# Mutating an antibody Fv against the DinB protein

The target is the putative damage-inducible protein DinB from Nocardiopsaceae.

Target sequence: MTDATPGPTAPAAFSASTDPARPVGDTAPLPGPLTVDQVAPWVLGTTTADERATLTGFLDYLRWAAARKARGLTDSDSRRRLVPSDTTVAGVLRHLTLVERNWFQRVLRADPAVEDELRPLLAAVESTFTVPDHTPIAAVIADYERECARSRAAVADHALDHAADHDELGPVSLRWILVHMIEETARHAGHLDILREQTDGTTGDRDPA

Starting Fv, numbered sequentially along each chain: VH: QVQLQESGPGLVKPSETLSLTCTVSGFPVNSYKNHWVRQAPGKGLEWLGVIYQIGGTRYNTPFTSRLTISVDTSKNQFSLKLSSVTAADTAVYYCARADFRAFDHWGQGTLVTVSS VL: EIVLTQSPDFQSVTPKEKVTITCRASQSVYTNLHWYQQKPDQSPKLLIKHVNTLMSGIPSRFSGSGSGTDFTLTINSLEAEDAATYYCQQTHVSPKTFGQGTKLEIK

In silico complex, binder last:
């Protein structure tokens, strides 16, 4: 539905980054775990941003939302099986970590070490949701946040129109990868919302006081 | 035990269609990206195009109107058709497999001469 | 299209000497730069993938280095059997492109 307008060559005149509630530079990653009250002004500051800042802002918001739904759970609660599949809070976050690594390190950067690591996992997608026994949820969250930082570094090095060579799909642009990651992360954030509510009754965007 | 082998006519008349087949063994043809490359006598290597695992294709710019690459998974083969050939299309034609972007196995090559 | 420029085009080399071949890309190809050896009347043979990963069965006198736009193939202590034409290749974006080749001859 959206018209594909001219690319993100926006001059400083499009800068919503002068909002004092936002980090300097509208592409700056969100700092560590934020409260809901801190994130809302940041999101509102992106509504007139250029295409790159809009896409990376949406993805960063969803990364924050996904990680937030795992925070504060016990290790055992993070691994509760609340649906007939093997899907758990910890498993969803691990899956998102591997999807980040696949698209930004394996596909976008074409890192051969990452290809070697991920090749067996890509053959069995269900295994991407498996978390080793006794893995602390804090470690799962930290791995996810670390991978997101690596993803941001990869994105910064490429133009939106840069087409990475995907073995199955053919060329895929960084723009397409960012939209796909927004889709992927949003879907799983919704799964995390439901799993968290089933675990301890937590709902909505706002943490309990 | 991975092998690729080009086959097809070695002589093609100008304006006709050059047609080559690469027969692959040691792997399913649709489990890797597969490429065609050519080399005119005494010249360097020229990439022609690729067929991706789910059947999409990309061709080098000068060939987009004349080149078709296709796959036949039942015969474990992929093929090249180059229409409207001229003497400039005389070359050794290679098929090659890519494993994570590097062309790790090549056919032996087949010389195709375009001559009246 | 990414143009790869090799240097030199030709080199006549004394056995056991060190040989360096360079490849310059017109834009960054990250680590998607590969080196091939082609002997007369043979198909190309992959020597080094992803800049510096030596293929199985290739002698350790071959090595690769570089990143981004500037890459080097080095042959330490050239052997007679290394007389061939060497090509760099980028596979970062389509169209995939090759350098023009470097022919090595033995003095």
């Amino acid at each position: 539905m959206t018209d594909a307008t001219p690319g993100p060559t926006a001059p400083a005149a499009f800068s919503a980054s002068t909002d004092p509630a936002r980090p300097v530079g509208d592409t700056a990653p969100l700092p560590g775990p934020l409260t809901v009250d801190q994130v809302a002004p940041w999101v509102l500051g992106t509504t007139t941003a250029d295409e790159r800042a809009t896409l990376t802002g949406f993805l960063d918001y969803l990364r924050w939302a996904a990680a937030r739904k795992a925070r504060g759970l016990t290790d055992s609660d993070s691994r509760r099986r609340l649906v007939p599949s093997d899907t758990t809070v910890a498993g969803v976050l691990r899956h998102l970590t591997l999807v980040e690594r696949n698209w930004f390190q394996r596909v976008l950067r074409a890192d051969p070490a990452v290809e070697d690591e991920l090749r067996p996992l890509l053959a069995a997608v269900e295994s991407t949701f498996t978390v080793p026994d006794h893995t602390p949820i804090a470690a799962v969250i930290a791995d996810y946040e670390r991978e997101c930082a690596r993803s941001r570094a990869a994105v910064a090095d490429h133009a939106l129109d840069h087409a990475a060579d995907h073995d199955e799909l053919g060329p895929v642009s960084l723009r397409w990868i960012l939209v796909h990651m927004i889709e992927e992360t949003a879907r799983h954030a919704g799964h995390l919302d439901i799993l968290r509510e089933q675990t301890d009754g937590t709902t909505g965007d706002r943490d309990p006081a | 035990q991975v092998q690729l082998q080009e086959s097809g006519p070695g002589l093609v008349k100008p304006s006709e269609t050059l047609s080559l087949t690469c027969t692959v063994s040691g792997f399913p043809v649709n489990s890797y990206k597969n490429h065609w490359v050519r080399q005119a006598p005494g010249k360097g290597l020229e990439w022609l195009g690729v067929i991706y695992q789910i059947g999409g294709t990309r061709y080098n710019t000068p060939f987009t109107s004349r080149l078709t690459i296709s796959v036949d998974t039942s015969k474990n083969q992929f093929s090249l058709k180059l229409s409207s050939v001229t003497a400039a299309d005389t070359a050794v034609y290679y098929c090659a497999r890519a494993d994570f972007r590097a062309f790790d196995h090549w056919g032996q090559g087949t010389l195709v001469t375009v001559s009246s | 299209e990414i143009v790869l420029t090799q240097s030199p085009d030709f080199q006549s080399v004394t056995p056991k000497e060190k040989v360096t071949i360079t490849c310059r890309a017109s834009q960054s190809v990250y680590t998607n730069l590969h080196w091939y050896q082609q002997k007369p009347d043979q198909s190309p043979k992959l020597l080094i993938k992803h800049v510096n990963t030596l293929m199985s069965g290739i002698p350790s006198r071959f090595s690769g280095s570089g990143s981004g736009t500037d890459f080097t193939l080095t042959i330490n202590s050239l052997e007679a059997e290394d007389a061939a034409t060497y090509y760099c290749q980028q596979t970062h974006v389509s169209p995939k492109t090759f350098g023009q080749g470097t022919k090595l001859e033995i003095k």

All structures and outcomes here are computed: a prediction, not an assay, decides each comparison.

## 1. VL H92Y

Predicted binding strength for the VL H92Y mutant is higher than for the starting design. The histidine rests against target H162. Tyrosine keeps that contact and adds hydrogen bonds to target H158 and H162, probably because its hydroxyl reaches farther. This mutant becomes the running best.

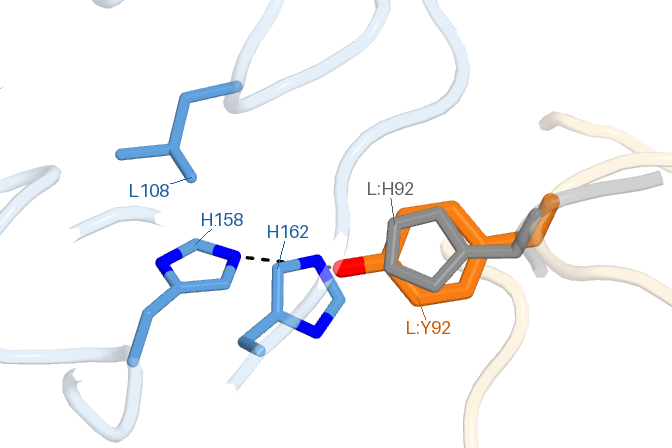
VL H92Y beside target L108, H158 and H162, with the old side chain in gray, the new one in orange and target residues in blue. Only one of the repeated predictions is pictured each time, with dashes for its possible hydrogen bonds; the description keeps to bonds found in a majority of the models.

## 2. VH R101Y

With VH R101Y in place, the binder is predicted to match the running best. At this CDR-H3 position, both residues lie against target A110 and D165 and hydrogen-bond to the D165 backbone, which suggests that the positive charge is dispensable. VL Y92 loses its hydrogen bond to target H162 at no evident net cost. Arginine stays.

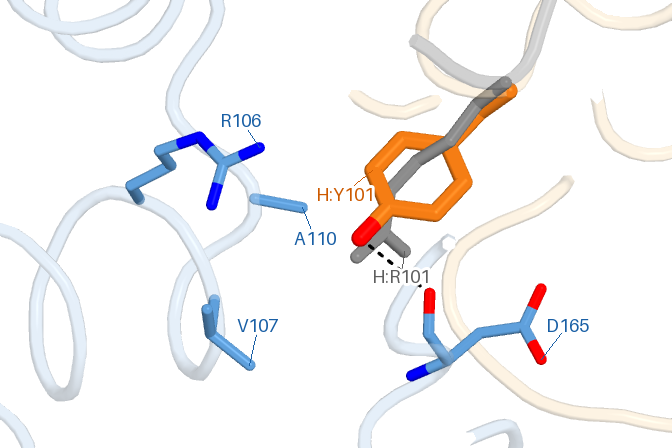
VH R101Y with target R106, V107, A110 and D165.

## 3. VH D99Y

The next mutation is VH D99Y, and the computed outcome for binding is a steep decline. The CDR-H3 aspartate forms a salt bridge with R119 on a target helix. The mutant cannot be placed reliably on the target, so its contacts are unknown, but trading a charge pair for a bulky neutral ring is a plausible cause. Aspartate is retained.

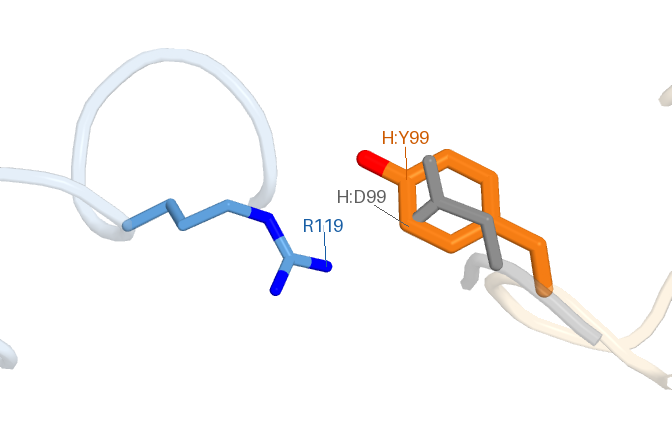
VH D99Y with target R119.

## 4. VH I54L

In the VH I54L mutant, the modelled association with the target is stronger than in the running best. Isoleucine in CDR-H2 touches target E168 and L169. Leucine gives up L169, stays against E168 and gains a backbone-to-backbone hydrogen bond with it. Moving the side chain's branch point outward may let the two main chains approach more easily. The mutation is carried forward.

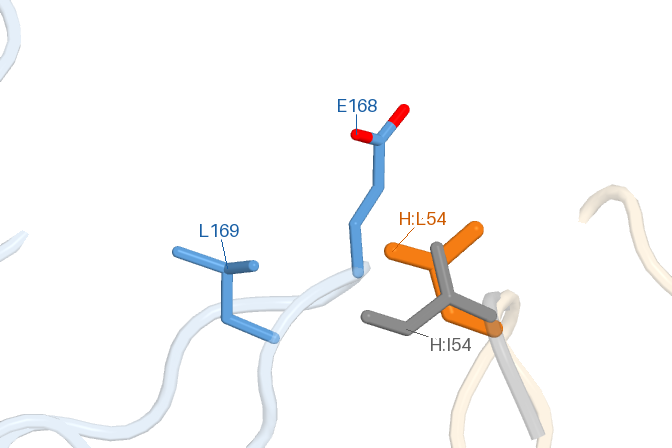
VH I54L with target E168 and L169.

## 5. VH R101K

For predicted binding to the target, VH R101K makes little difference. Arginine hydrogen-bonds to the backbones of target V107 and D165 and leans on A110 and D165. Of these contacts, lysine keeps only the D165 backbone bond, but it adds a salt bridge to the same residue. Gain and loss may cancel, and the running best is unchanged.

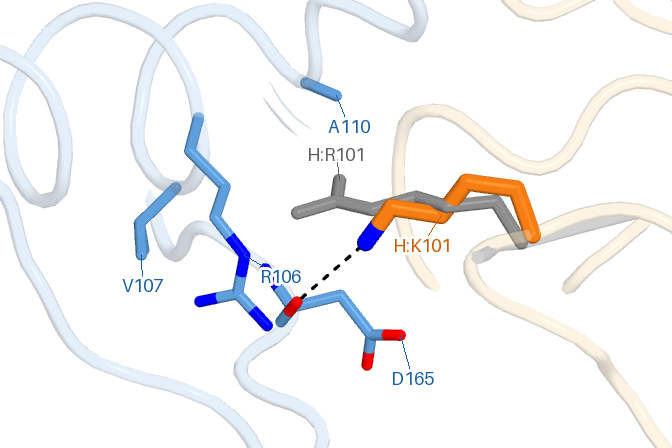
VH R101K with target R106, V107, A110 and D165.

## 6. VH Y52D and VH D99N

Predicted binding strength for the mutant combining VH Y52D and VH D99N is far lower than for the running best. VH Y52 hydrogen-bonds to target D165 and spreads across D165, H166, D167, G170 and P171. VH D99 pairs with target R119, although it also lies near the like-charged E115.

No dependable bound structure emerges for the mutant. One mutation swaps a broad ring for an acid beside an acidic patch, and the other removes a salt bridge's negative partner. Either could be responsible, and neither is kept.

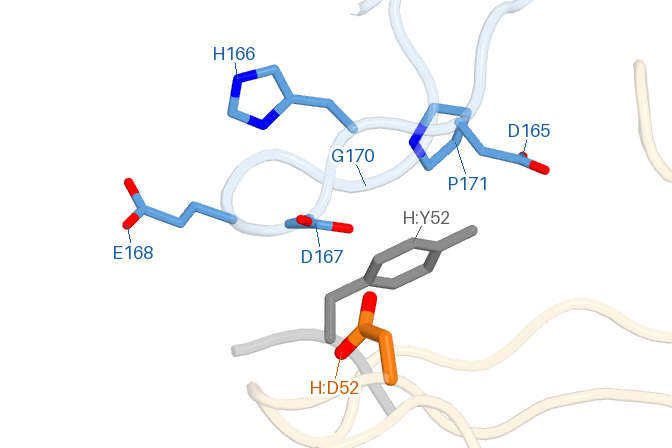
VH Y52D with target D165, H166, D167, E168, G170 and P171.

## 7. VH K33Y and VH Q53R

With VH K33Y and VH Q53R in place, the binder is expected to fall far short of the running best. The CDR-H1 lysine forms salt bridges with target D165 and D167, whereas tyrosine merely rests against D167. Arginine at VH 53 preserves glutamine's contacts and adds salt bridges to target D167 and E168, but VH L54 loses its backbone bond to E168.

The new charge pairs apparently cannot make up for the losses, though the two mutations' effects cannot be separated. Both are dropped.

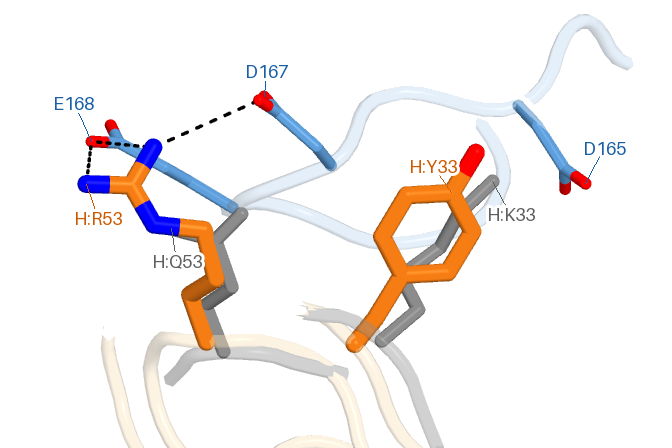
VH Q53R and VH K33Y with target D165, D167 and E168.

## 8. VH Y52F

The binder receives VH Y52F, and the predicted outcome for binding is a decline. Phenylalanine still covers target D165, G170 and P171, but the hydrogen bond to D165 and the contacts with H166 and D167 disappear. VH R101 also stops pressing against target D165. The hydroxyl seems both to bond and to position the ring, and tyrosine stays.

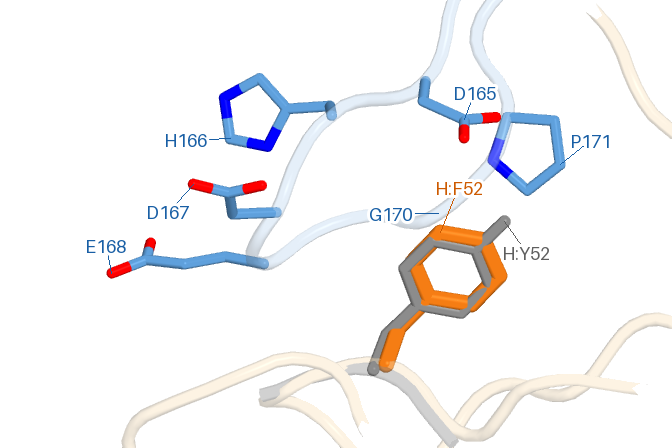
VH Y52F with target D165, H166, D167, E168, G170 and P171.

## 9. VL N32Y

In the VL N32Y mutant, computed binding is much weaker than in the running best. This CDR-L1 asparagine only grazes target R109 and A110, and the mutant's placement is uncertain, so the contacts do not explain the drop. There may simply be no room for a large ring. Asparagine is retained.

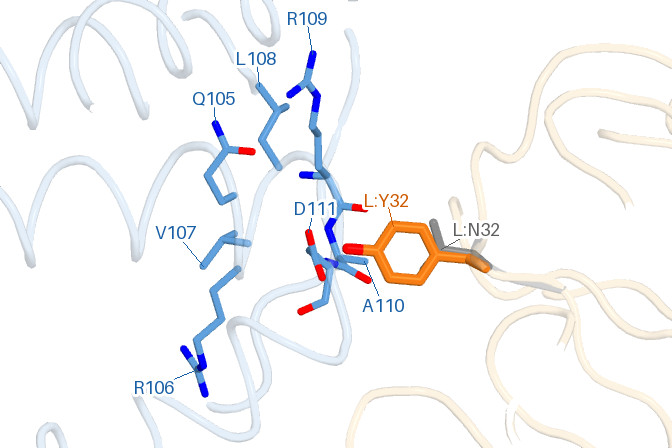
VL N32Y, laid onto the earlier design's pose, with target residues Q105 through D111.

## 10. VL K96T

For binding to the target, VL K96T is predicted to be inconsequential. The CDR-L3 lysine forms a salt bridge with target D165, while threonine makes no lasting contact with the target. The bridge may be redundant because VH K33, Y52 and R101 already engage that residue. The running best stands.

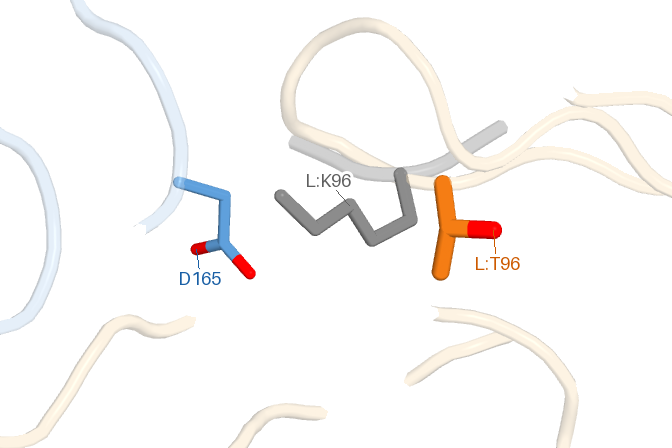
VL K96T with target D165.

## 11. VH Q53S

Modelled binding strength for the VH Q53S mutant is lower than for the running best. Glutamine lies along target D167 and E168 and shares a main-chain hydrogen bond with D167. Serine keeps that bond and the E168 contact, and even adds a hydrogen bond to the D167 backbone, but it no longer packs against D167. The longer side chain's coverage appears to be worth more than the extra bond. Glutamine stays.

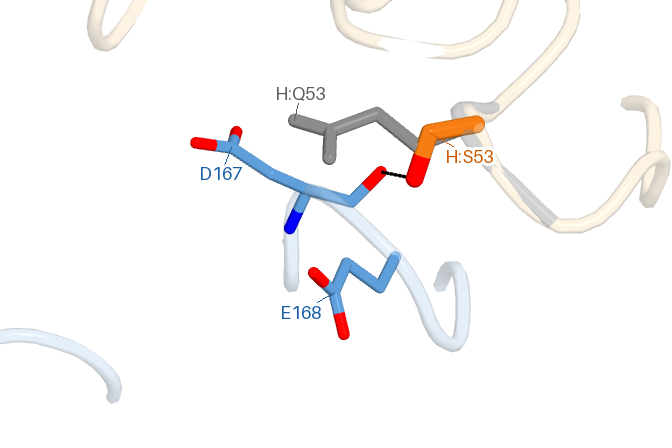
VH Q53S with target D167 and E168.

## 12. VH K33Y and VH L54D

With VH K33Y and VH L54D in place, the binder is predicted to underperform the running best by a wide margin. The lysine bridges target D165 and D167, and the leucine touches target E168 and bonds to its backbone. The mutant's own contacts are too uncertain to describe. Removing a positive charge and adding a negative one probably suits this acidic stretch poorly, but neither mutation is tested alone. Both are discarded.

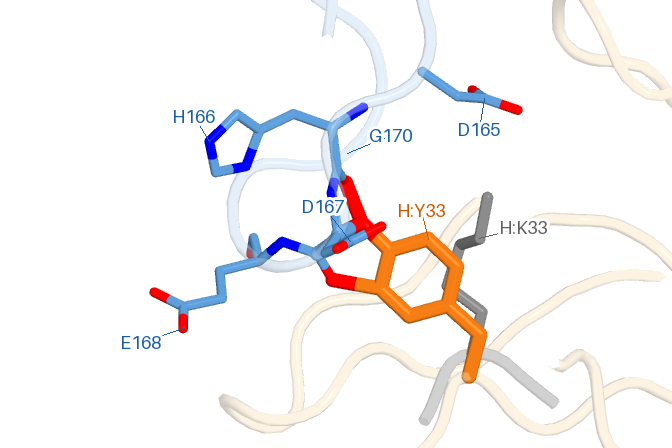
VH K33Y with target D165, H166, D167, E168 and G170.

## 13. VH R101K and VL T31E

Two mutations are made together, VH R101K and VL T31E, and the predicted outcome for binding is an improvement. Lysine again trades several of arginine's contacts for a salt bridge with target D165. In CDR-L1, threonine only brushes target A110 and P112, whereas glutamate forms a salt bridge with R109 and sits against P112.

Nearby residues join in: VL Y30 meets target R109, while VL N32 and VL Y92 hydrogen-bond to the backbones of target A110 and L108, respectively. Since VH R101K alone is neutral on the same background, the gain probably comes from VL T31E, by itself or in concert with the lysine. Both mutations are carried forward.

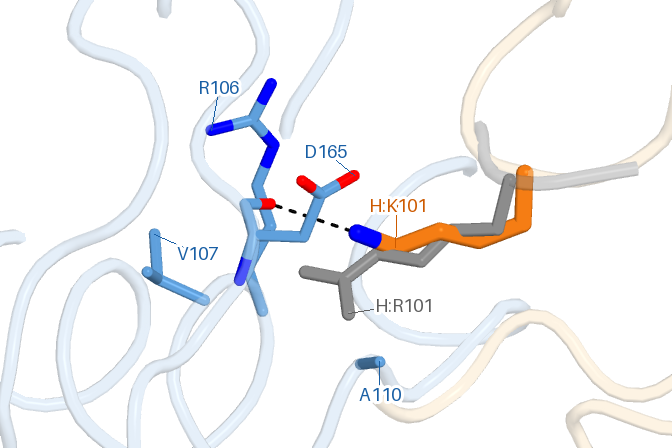
VH R101K with target R106, V107, A110 and D165.

## 14. VH L54F and VL Y30I

In the mutant carrying VH L54F and VL Y30I, the predicted hold on the target is weaker than in the running best. Phenylalanine retains leucine's contacts with target E168 and also reaches L169. Isoleucine at VL 30 scarcely meets target R109, where tyrosine lies against it. VL E31 loses both its salt bridge and its contact with target P112, and VL N32 loses its bond to target A110.

The losses cluster in CDR-L1, suggesting that the tyrosine supports its neighbours, although neither mutation is isolated. Neither is kept.

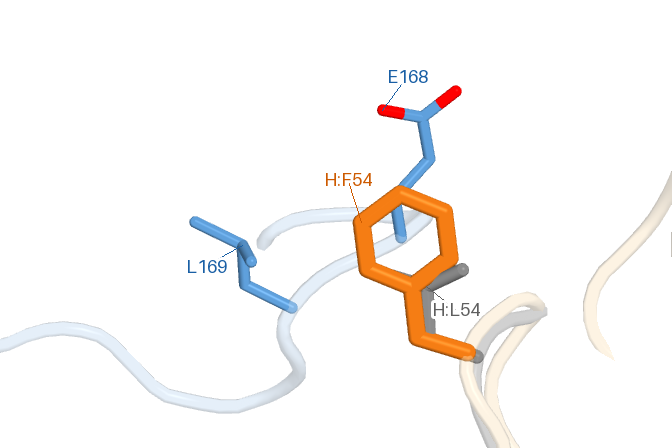
VH L54F with target E168 and L169.

## 15. VL K96N

For computed binding, VL K96N has no appreciable effect. Like threonine, asparagine gives up the salt bridge to target D165 and finds no stable contact in its place. This supports the inference that the bridge contributes little. The running best keeps its lysine.

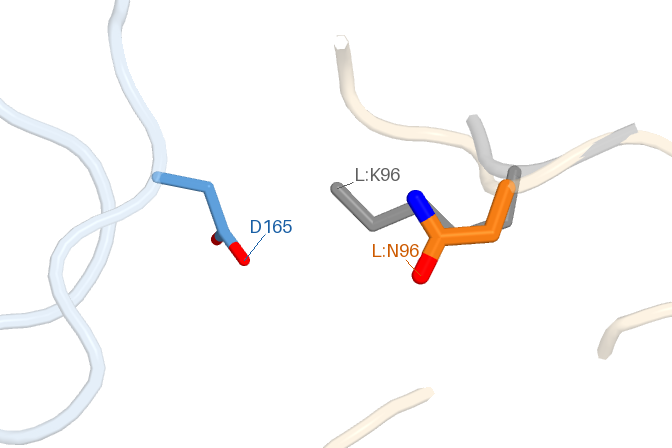
VL K96N with target D165.

## The final design and what the target favors

The best design overall is mutant 13, which carries VH I54L, VH R101K, VL T31E and VL H92Y. It is predicted to bind far better than the starting Fv, and its interface is modelled with confidence.

Final Fv: VH: QVQLQESGPGLVKPSETLSLTCTVSGFPVNSYKNHWVRQAPGKGLEWLGVIYQLGGTRYNTPFTSRLTISVDTSKNQFSLKLSSVTAADTAVYYCARADFKAFDHWGQGTLVTVSS VL: EIVLTQSPDFQSVTPKEKVTITCRASQSVYENLHWYQQKPDQSPKLLIKHVNTLMSGIPSRFSGSGSGTDFTLTINSLEAEDAATYYCQQTYVSPKTFGQGTKLEIK

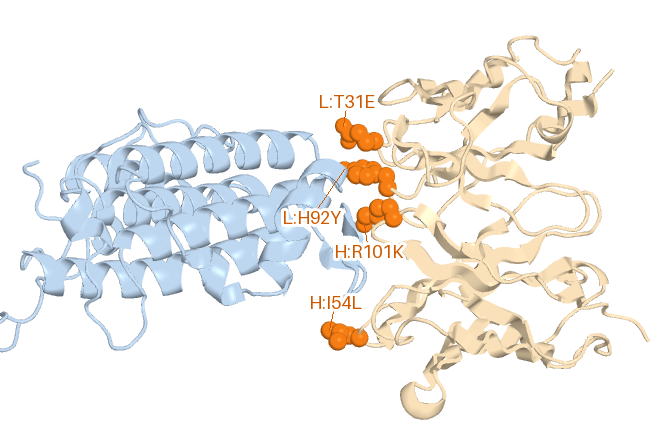
The whole final complex, with the target in pale blue, the binder in pale orange and side chains that differ from the start as orange spheres.

Along the target's acidic stretch from D165 to P171, the predictions favor a positive lysine at VH 33, a ring with a hydroxyl at VH 52, and glutamine over the shorter serine at VH 53. At VH 54 they prefer leucine to isoleucine, with the main chains of VH 53 and 54 both bonded to the target's backbone.

Around target L108 to R119, they favor acids facing the arginines: VL E31 for R109 and VH D99 for R119. Aromatic residues complete this side, with VL Y30 against target R109 and VL Y92 reaching from target L108 to H158 and H162. VH F100 covers target A110 to P112 and E115, though no mutant tests it.

The predictions tolerate arginine, lysine or tyrosine at VH 101, each bonded to the backbone of target D165, and they do not require a charge at VL 96. They disfavor tyrosine at VH 99 or VL 32 and the loss of the VH Y52 hydroxyl. On the less direct evidence of paired mutations, they also argue against replacing VH K33, shrinking VL Y30 or placing acids at VH 52 or 54.